Substitutions in an antibody Fv against a Eubacteriales carrier domain-containing protein

The target was a carrier domain-containing protein from Eubacteriales: MSTNHENRSELTKKVKELLSKVLDIEEDEMQLDTLLFKELAIESAETLEITFRLEQEFSISIGEAEFWNIANLIANEDMIVDGNFTEEAKTLIKENISITDSEIEELHSPFEIYDYISVKDLVDYLEKKLN

The starting Fv, numbered sequentially along its heavy (H:) and light (L:) chains, was: VH: QVQLQQSGAELVKPGASVKLSCKASGYTSTKRIIYWVKQRPGQGLEWIGEISTGTGFTNFNEKFKSKATLTVDKSSSTAYMQLSSLTSEDSAVYYCTRGKFFLYWGQGTLVTVSA VL: DIQMTQSPASLSVSVGETVTITCRASENIFGALAWYQQKQGKSPQLLVYAADKLEDGVPSRFSGSGSGTQYSLKINSLQSEDFGSYYCQHGFGYIITFGGGTKLEIK

This is the structural model for those sequences.
Amino acid sequence: MSTNHENRSELTKKVKELLSKVLDIEEDEMQLDTLLFKELAIESAETLEITFRLEQEFSISIGEAEFWNIANLIANEDMIVDGNFTEEAKTLIKENISITDSEIEELHSPFEIYDYISVKDLVDYLEKKLN
Amino acid sequence: QVQLQQSGAELVKPGASVKLSCKASGYTSTKRIIYWVKQRPGQGLEWIGEISTGTGFTNFNEKFKSKATLTVDKSSSTAYMQLSSLTSEDSAVYYCTRGKFFLYWGQGTLVTVSA
Amino acid sequence: DIQMTQSPASLSVSVGETVTITCRASENIFGALAWYQQKQGKSPQLLVYAADKLEDGVPSRFSGSGSGTQYSLKINSLQSEDFGSYYCQHGFGYIITFGGGTKLEIK
């Protein structure tokens, strides 16, 4: 057994159970590609609760701007020039969410990024955080 | 289709408490965030806080954290706000709202604090 | 916290005029801004979200614009039903902030 305390299948199950509890939805209403904001309509206060419960479940510390505030990481004048993302911004986006180059080119605002954040992205973030 | 029905006007004395209600109806009513907003006569809007109707999780404007208590009755889809230690500064219309961009507003509850 | 400074505080205008109301954020909010109309004795109503997206049913004489720290609501050819108060609002993250409001009155 590696030093990894969670395999991805078990981690996915725990994340879906947590989301099911916070959002009061059935686990089978969610797939890995289900979009957190666009499809599950998560609001900002719910992100605070989800973060709190993740910290409790996994005994970790998640910074306030760490996962949920990806838009804030790129929402600055060094990352957006003339309404276009820089190559540095595009790199940061792809490091944090599963998004295609063509989808990035369609973004007109950093806050449109939330439309592409999936259950998979949250699982990926936690997998990295726990290793 | 989404409707937020608020409780009726309150006339209360300084130092008392009052409990305001906001009942959500229509599809999607019981599992989402209800926000609360204050508006004093002739003045602007102030956000008080919000509550998850599914879990009871709350988030507050720090200004109101000691003034307001938010609760929810999941079975009736009703959110409550209790205002404590009332003063004349608490005389206002209080709104509940729902939706990411405050799309749905209740009709407001007038609270008048008068000796 | 992000502060929202709305101007003017009040404006006296005639039907048919064009009005611009402004809202300045204390830091770049990247279009995360909404506009509300409140008629006397009524609840506020959403006009514009995401800086420039008009809510369904709002007349096309209303438009939102802006970027960075500066945002505007424009009302072309004012109608009698447009008098009332207008508020901008920023609310991404866990803190929600309204502008101070603009009262639009008949001259």

All structures and effects on binding were computed from a model of the complex, not measured.

Design 1 combined H:Y35R and H:T55D. H:Tyr35 in CDR-H1 had hydrogen-bonded to target Glu43, while H:Thr55 in CDR-H2 had rested against target Glu49 and hydrogen-bonded to it. The result was a large predicted loss. The arginine formed a salt bridge with Glu43 and the aspartate another with target Arg53, but the aspartate also lay near Glu49. Repulsion between these carboxylates may have outweighed the new bridges, although neither substitution was tested alone.

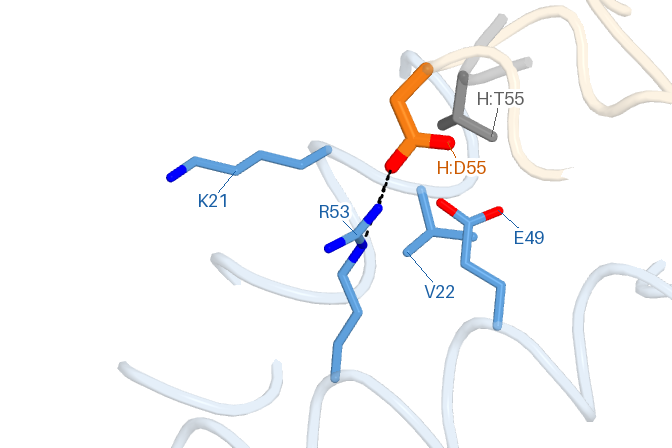
H:T55D with target Glu49 and Arg53, showing the old side chain in gray, the new one in orange and target residues in blue. Throughout, dashed lines are the polar contacts of just the one model drawn; the text goes by what most predictions agree on, which may be fewer bonds.

Design 2 paired H:T55Q, at the same Glu49 contact, with H:G99D in CDR-H3, where the glycine had only grazed target Glu43. Together they were predicted to diminish binding sharply, and the complex could not be modelled reliably. Glutamine may have been too long, or aspartate unwelcome beside another acid.

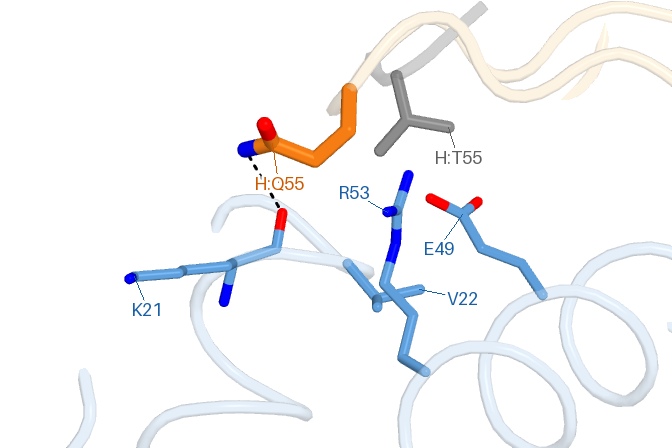
H:T55Q with target Val22, Glu49 and Arg53.

Design 3 made L:F30W in CDR-L1. The phenylalanine had lain against target Ala75, Asn76, Ile80, Pro110 and Phe111, with its backbone hydrogen-bonded to Ser109. Predicted binding was essentially unchanged, so the starting design remained the incumbent. Tryptophan covered the same patch and traded the Ser109 bond for one to the Ala75 backbone, while L:Tyr94 picked up target Ser44 and Thr47. A larger ring apparently offered no net advantage.

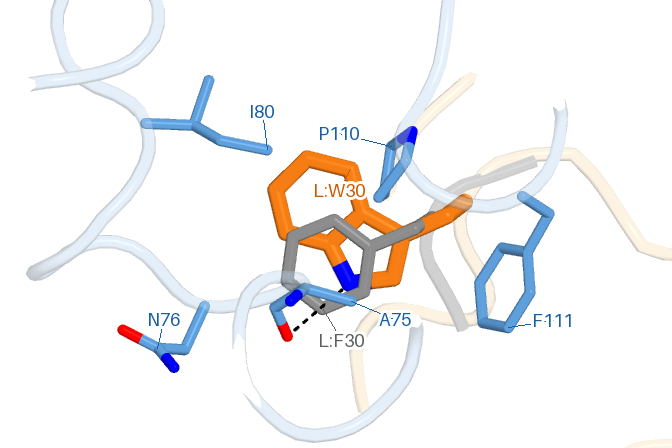
L:F30W with target Ala75, Asn76, Ile80, Pro110 and Phe111.

Design 4 joined H:R32I to L:G93N. H:Arg32 in CDR-H1 had made a salt bridge to target Glu46 and a hydrogen bond to the Leu40 backbone, and L:Gly93 in CDR-L3 had bonded through its backbone to target Ser44. A large predicted loss followed, with no dependable placement of the Fv. Isoleucine could supply neither of arginine's polar interactions, and asparagine may have strained a loop that relied on glycine's flexibility.

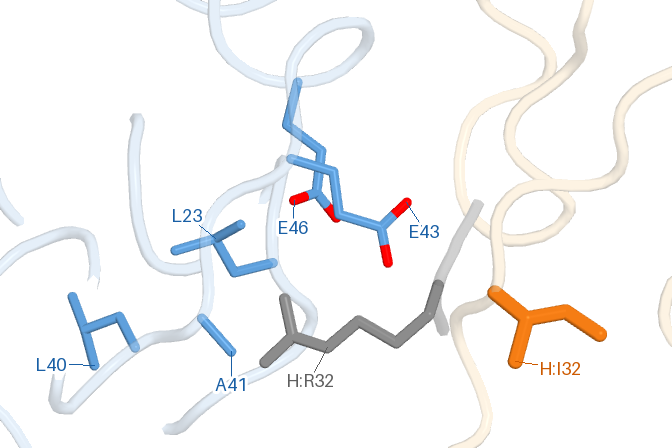
H:R32I with target Leu40, Glu43 and Glu46.

Design 5 introduced H:F57N in CDR-H2, where the ring had covered target Leu48 and Glu49. This substitution alone was predicted to diminish binding greatly and left the binding geometry uncertain. A small polar amide was probably a poor replacement for a broad nonpolar face over the leucine.

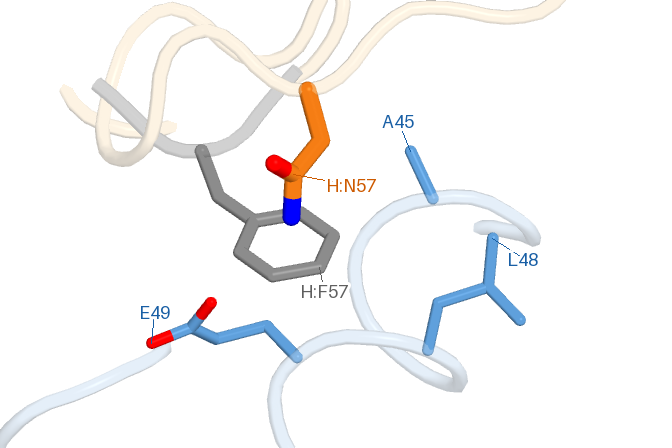
H:F57N with target Ala45, Leu48 and Glu49.

Design 6 replaced that ring through H:F57P and added H:G99Y at the edge of target Glu43. The predicted loss was again large, and no credible complex emerged. Removing the phenylalanine could have sufficed, though proline's rigidity or tyrosine's bulk may have contributed.

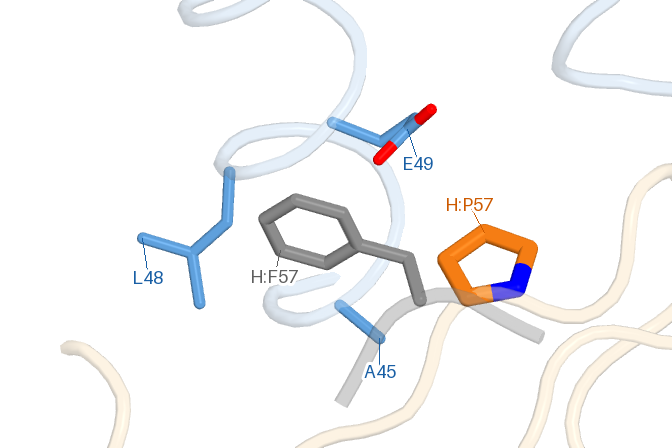
H:F57P with target Ala45, Leu48 and Glu49.

Design 7 tested H:R32P by itself, replacing the arginine that had held target Glu46 and the Leu40 backbone. It was predicted to diminish binding severely. Proline scarcely reached Glu46, and neighbouring H:Lys31 lost its contact and salt bridge with target Asp24. The long, positive side chain probably anchored this loop to an acidic surface, although proline may also have distorted the backbone.

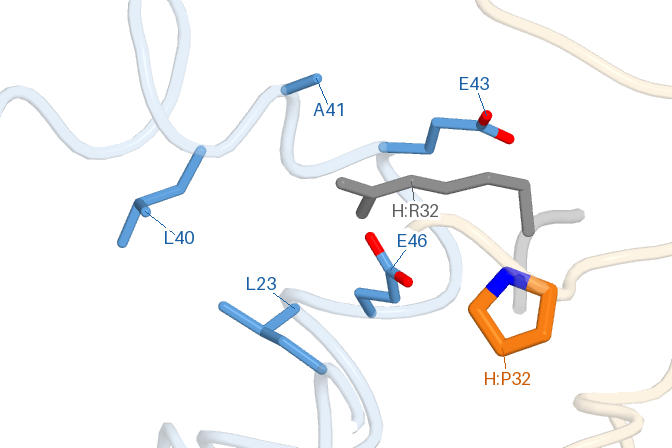
H:R32P with target Leu40, Glu43 and Glu46.

Design 8 lengthened a CDR-H2 amide with H:N59Q, where asparagine had touched target Leu48. The outcome was a predicted loss. Glutamine still touched Leu48, and the salt bridge to target Asp24 passed from H:Lys31 to framework H:Lys74. That exchange hinted at a shifted fit, but the contacts gave no clear explanation.

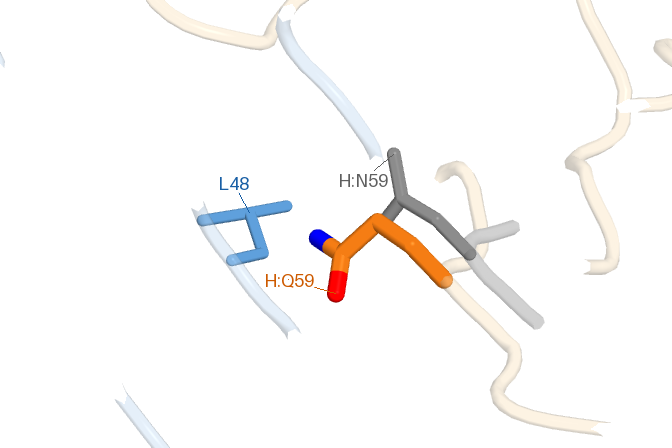
H:N59Q with target Leu48.

Design 9 made L:F92L in CDR-L3, removing a ring that had leaned on target Phe111. Predicted binding held about level, and the incumbent stayed. Leucine found no persistent partner, and H:Lys31 let go of target Asp24, suggesting that neither contact contributed much in this background.

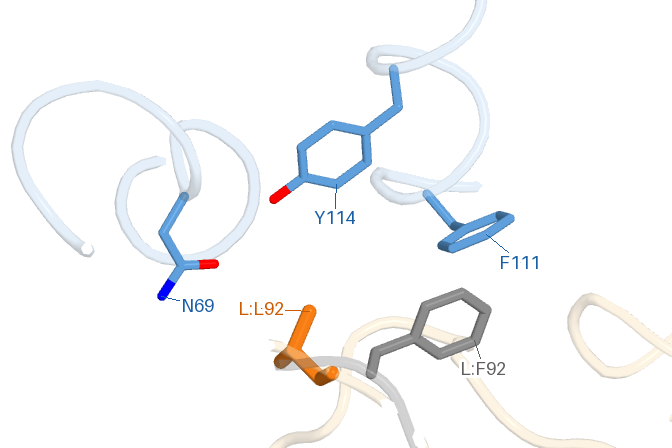
L:F92L with target Asn69, Phe111 and Tyr114.

Design 10 combined H:F57H, over target Leu48 and Glu49, with L:I29M in CDR-L1, where isoleucine had just brushed target Phe111. The pair gave a large predicted loss and no trustworthy arrangement of the complex. Histidine's smaller, more polar ring may have covered Leu48 poorly, but the methionine's share was unknown.

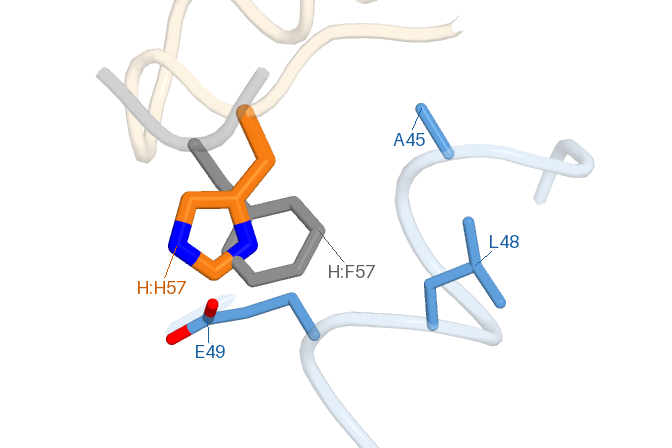
H:F57H with target Ala45, Leu48 and Glu49.

Design 11 made L:F30S, removing the ring from the target patch spanning Ala75, Pro110 and Phe111. It was predicted to boost binding and became the incumbent. Serine sat against target Ala71 and hydrogen-bonded to Asn72. Meanwhile H:Phe101 and L:Ala50 came to rest on target Phe111, and L:Asn28 bonded to the Ala75 backbone, though the H:Lys31 salt bridge disappeared. Since phenylalanine and tryptophan had performed alike, either ring may have prevented a closer fit that serine allowed.

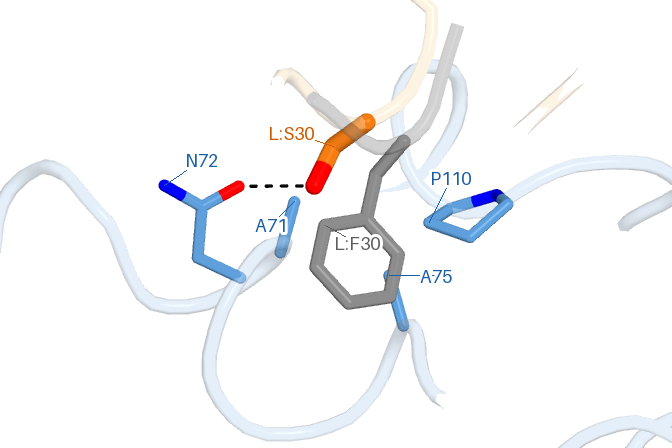
L:F30S with target Ala71, Asn72, Ala75 and Pro110, with the old binder superimposed on the new pose.

Design 12, built on this incumbent, added L:A50L in CDR-L2, where alanine now met target Phe111. This brought a predicted loss. Leucine touched the same ring and gained no other partner, so its bulk may have hindered the close approach.

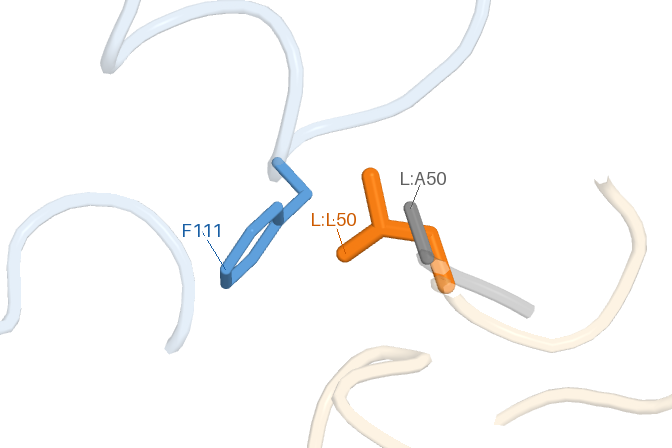
L:A50L with target Phe111.

Design 13 tried H:N59F at the asparagine adjoining target Leu48. The substitution was predicted to diminish binding, although phenylalanine kept that contact. With both a longer amide and an aromatic ring disfavored, size seemed a likelier limit than polarity.

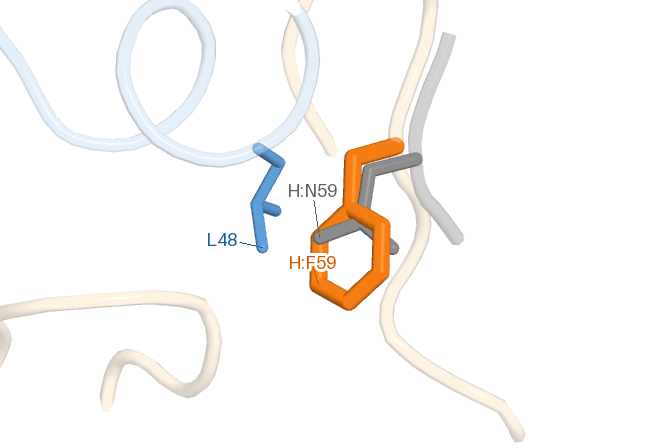
H:N59F with target Leu48.

Design 14 changed CDR-L3 through L:G91P and L:Y94W. The glycine had made only glancing contact with target Ser44, and the tyrosine had lain against target Leu48 and Glu64. The pair delivered a predicted gain and was carried forward as the incumbent. The proline's backbone hydrogen-bonded to Ser44. Tryptophan kept tyrosine's partners, extended onto target Thr51, hydrogen-bonded to Thr47 and bonded through its backbone to Glu64. Proline may have steadied the loop while the indole filled more of the surface, but their contributions could not be separated.

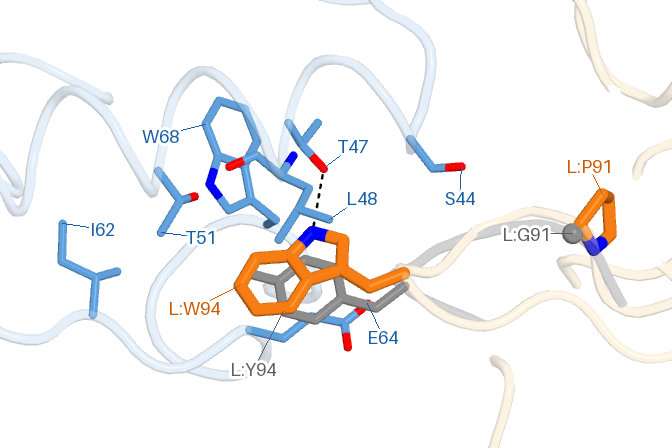
L:G91P and L:Y94W with target Ser44, Thr47, Leu48, Thr51 and Glu64.

Design 15 combined H:G99R, at the fringe of target Glu43, with L:A32Y in CDR-L1, where alanine had abutted target Phe111. A large predicted loss resulted, and the Fv's position became uncertain. Both substitutions enlarged very small residues, so crowding at either site was plausible despite arginine's complementary charge.

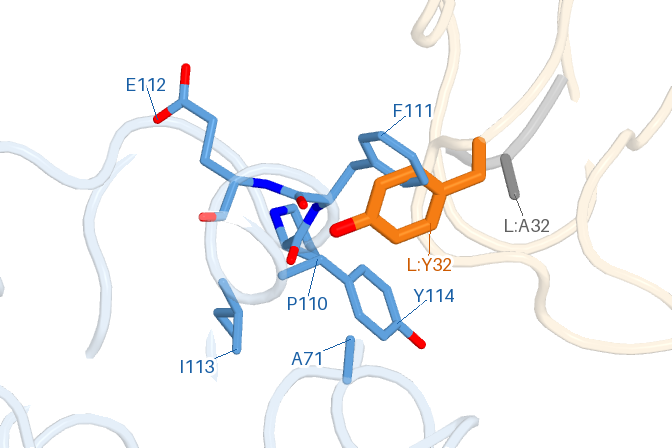
L:A32Y with target Pro110, Phe111 and Glu112, with the variant superimposed on the earlier design's pose.

Design 16 made H:R32L and H:I33H in CDR-H1. In the incumbent, the arginine had touched target Leu23, bridged to Glu46 and bonded to the Leu40 and Ala41 backbones, while the isoleucine had contacted target Glu43, Ala45 and Glu46. The combination was predicted to diminish binding. Leucine made no lasting contact and histidine retained only Ala45, so the loop's lost hold on the acidic patch was the likely cause.

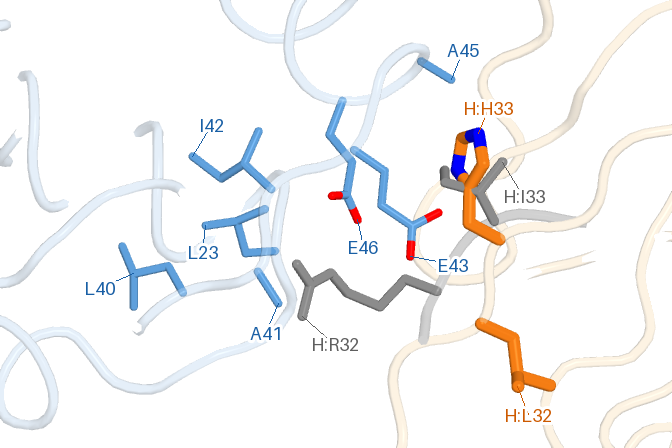
H:R32L and H:I33H with target Leu23, Leu40, Glu43, Ala45 and Glu46.

Design 14 was the best overall. With L:F30S, L:G91P and L:Y94W, it had a confidently modelled interface and a large predicted gain over the start. Its sequence was: VH: QVQLQQSGAELVKPGASVKLSCKASGYTSTKRIIYWVKQRPGQGLEWIGEISTGTGFTNFNEKFKSKATLTVDKSSSTAYMQLSSLTSEDSAVYYCTRGKFFLYWGQGTLVTVSA VL: DIQMTQSPASLSVSVGETVTITCRASENISGALAWYQQKQGKSPQLLVYAADKLEDGVPSRFSGSGSGTQYSLKINSLQSEDFGSYYCQHPFGWIITFGGGTKLEIK

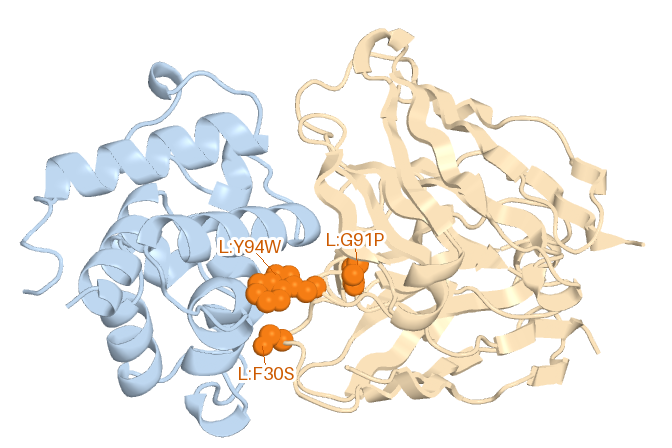
The final complex, with the target in pale blue, the binder in pale orange and side chains that differ from the start as orange spheres.

The predictions favored a binder that gripped the target from Leu40 to Phe52. The clearest preferences were for arginine at H:32, facing Glu46 and nearby backbone, and phenylalanine at H:57, covering Leu48, Glu49 and Phe52. H:Ile33, H:Tyr35 and H:Thr55 added packing and neutral hydrogen bonds along this stretch, though they were only changed in pairs. Compact asparagine suited H:59, and L:Pro91 with L:Trp94 was the preferred combination for Ser44, Thr47, Thr51 and Glu64, with L:Gly93 also bonding to Ser44.

Around target Asn72 and Phe111, the predictions favored small residues, namely polar serine at L:30 and alanine at L:50. They disfavored removing H:Arg32 or H:Phe57 and enlarging H:Asn59 or L:Ala50. On the weaker evidence of paired substitutions, they also argued against an acid beside target Glu49 and added bulk at H:Gly99, L:Ala32 or L:Gly93.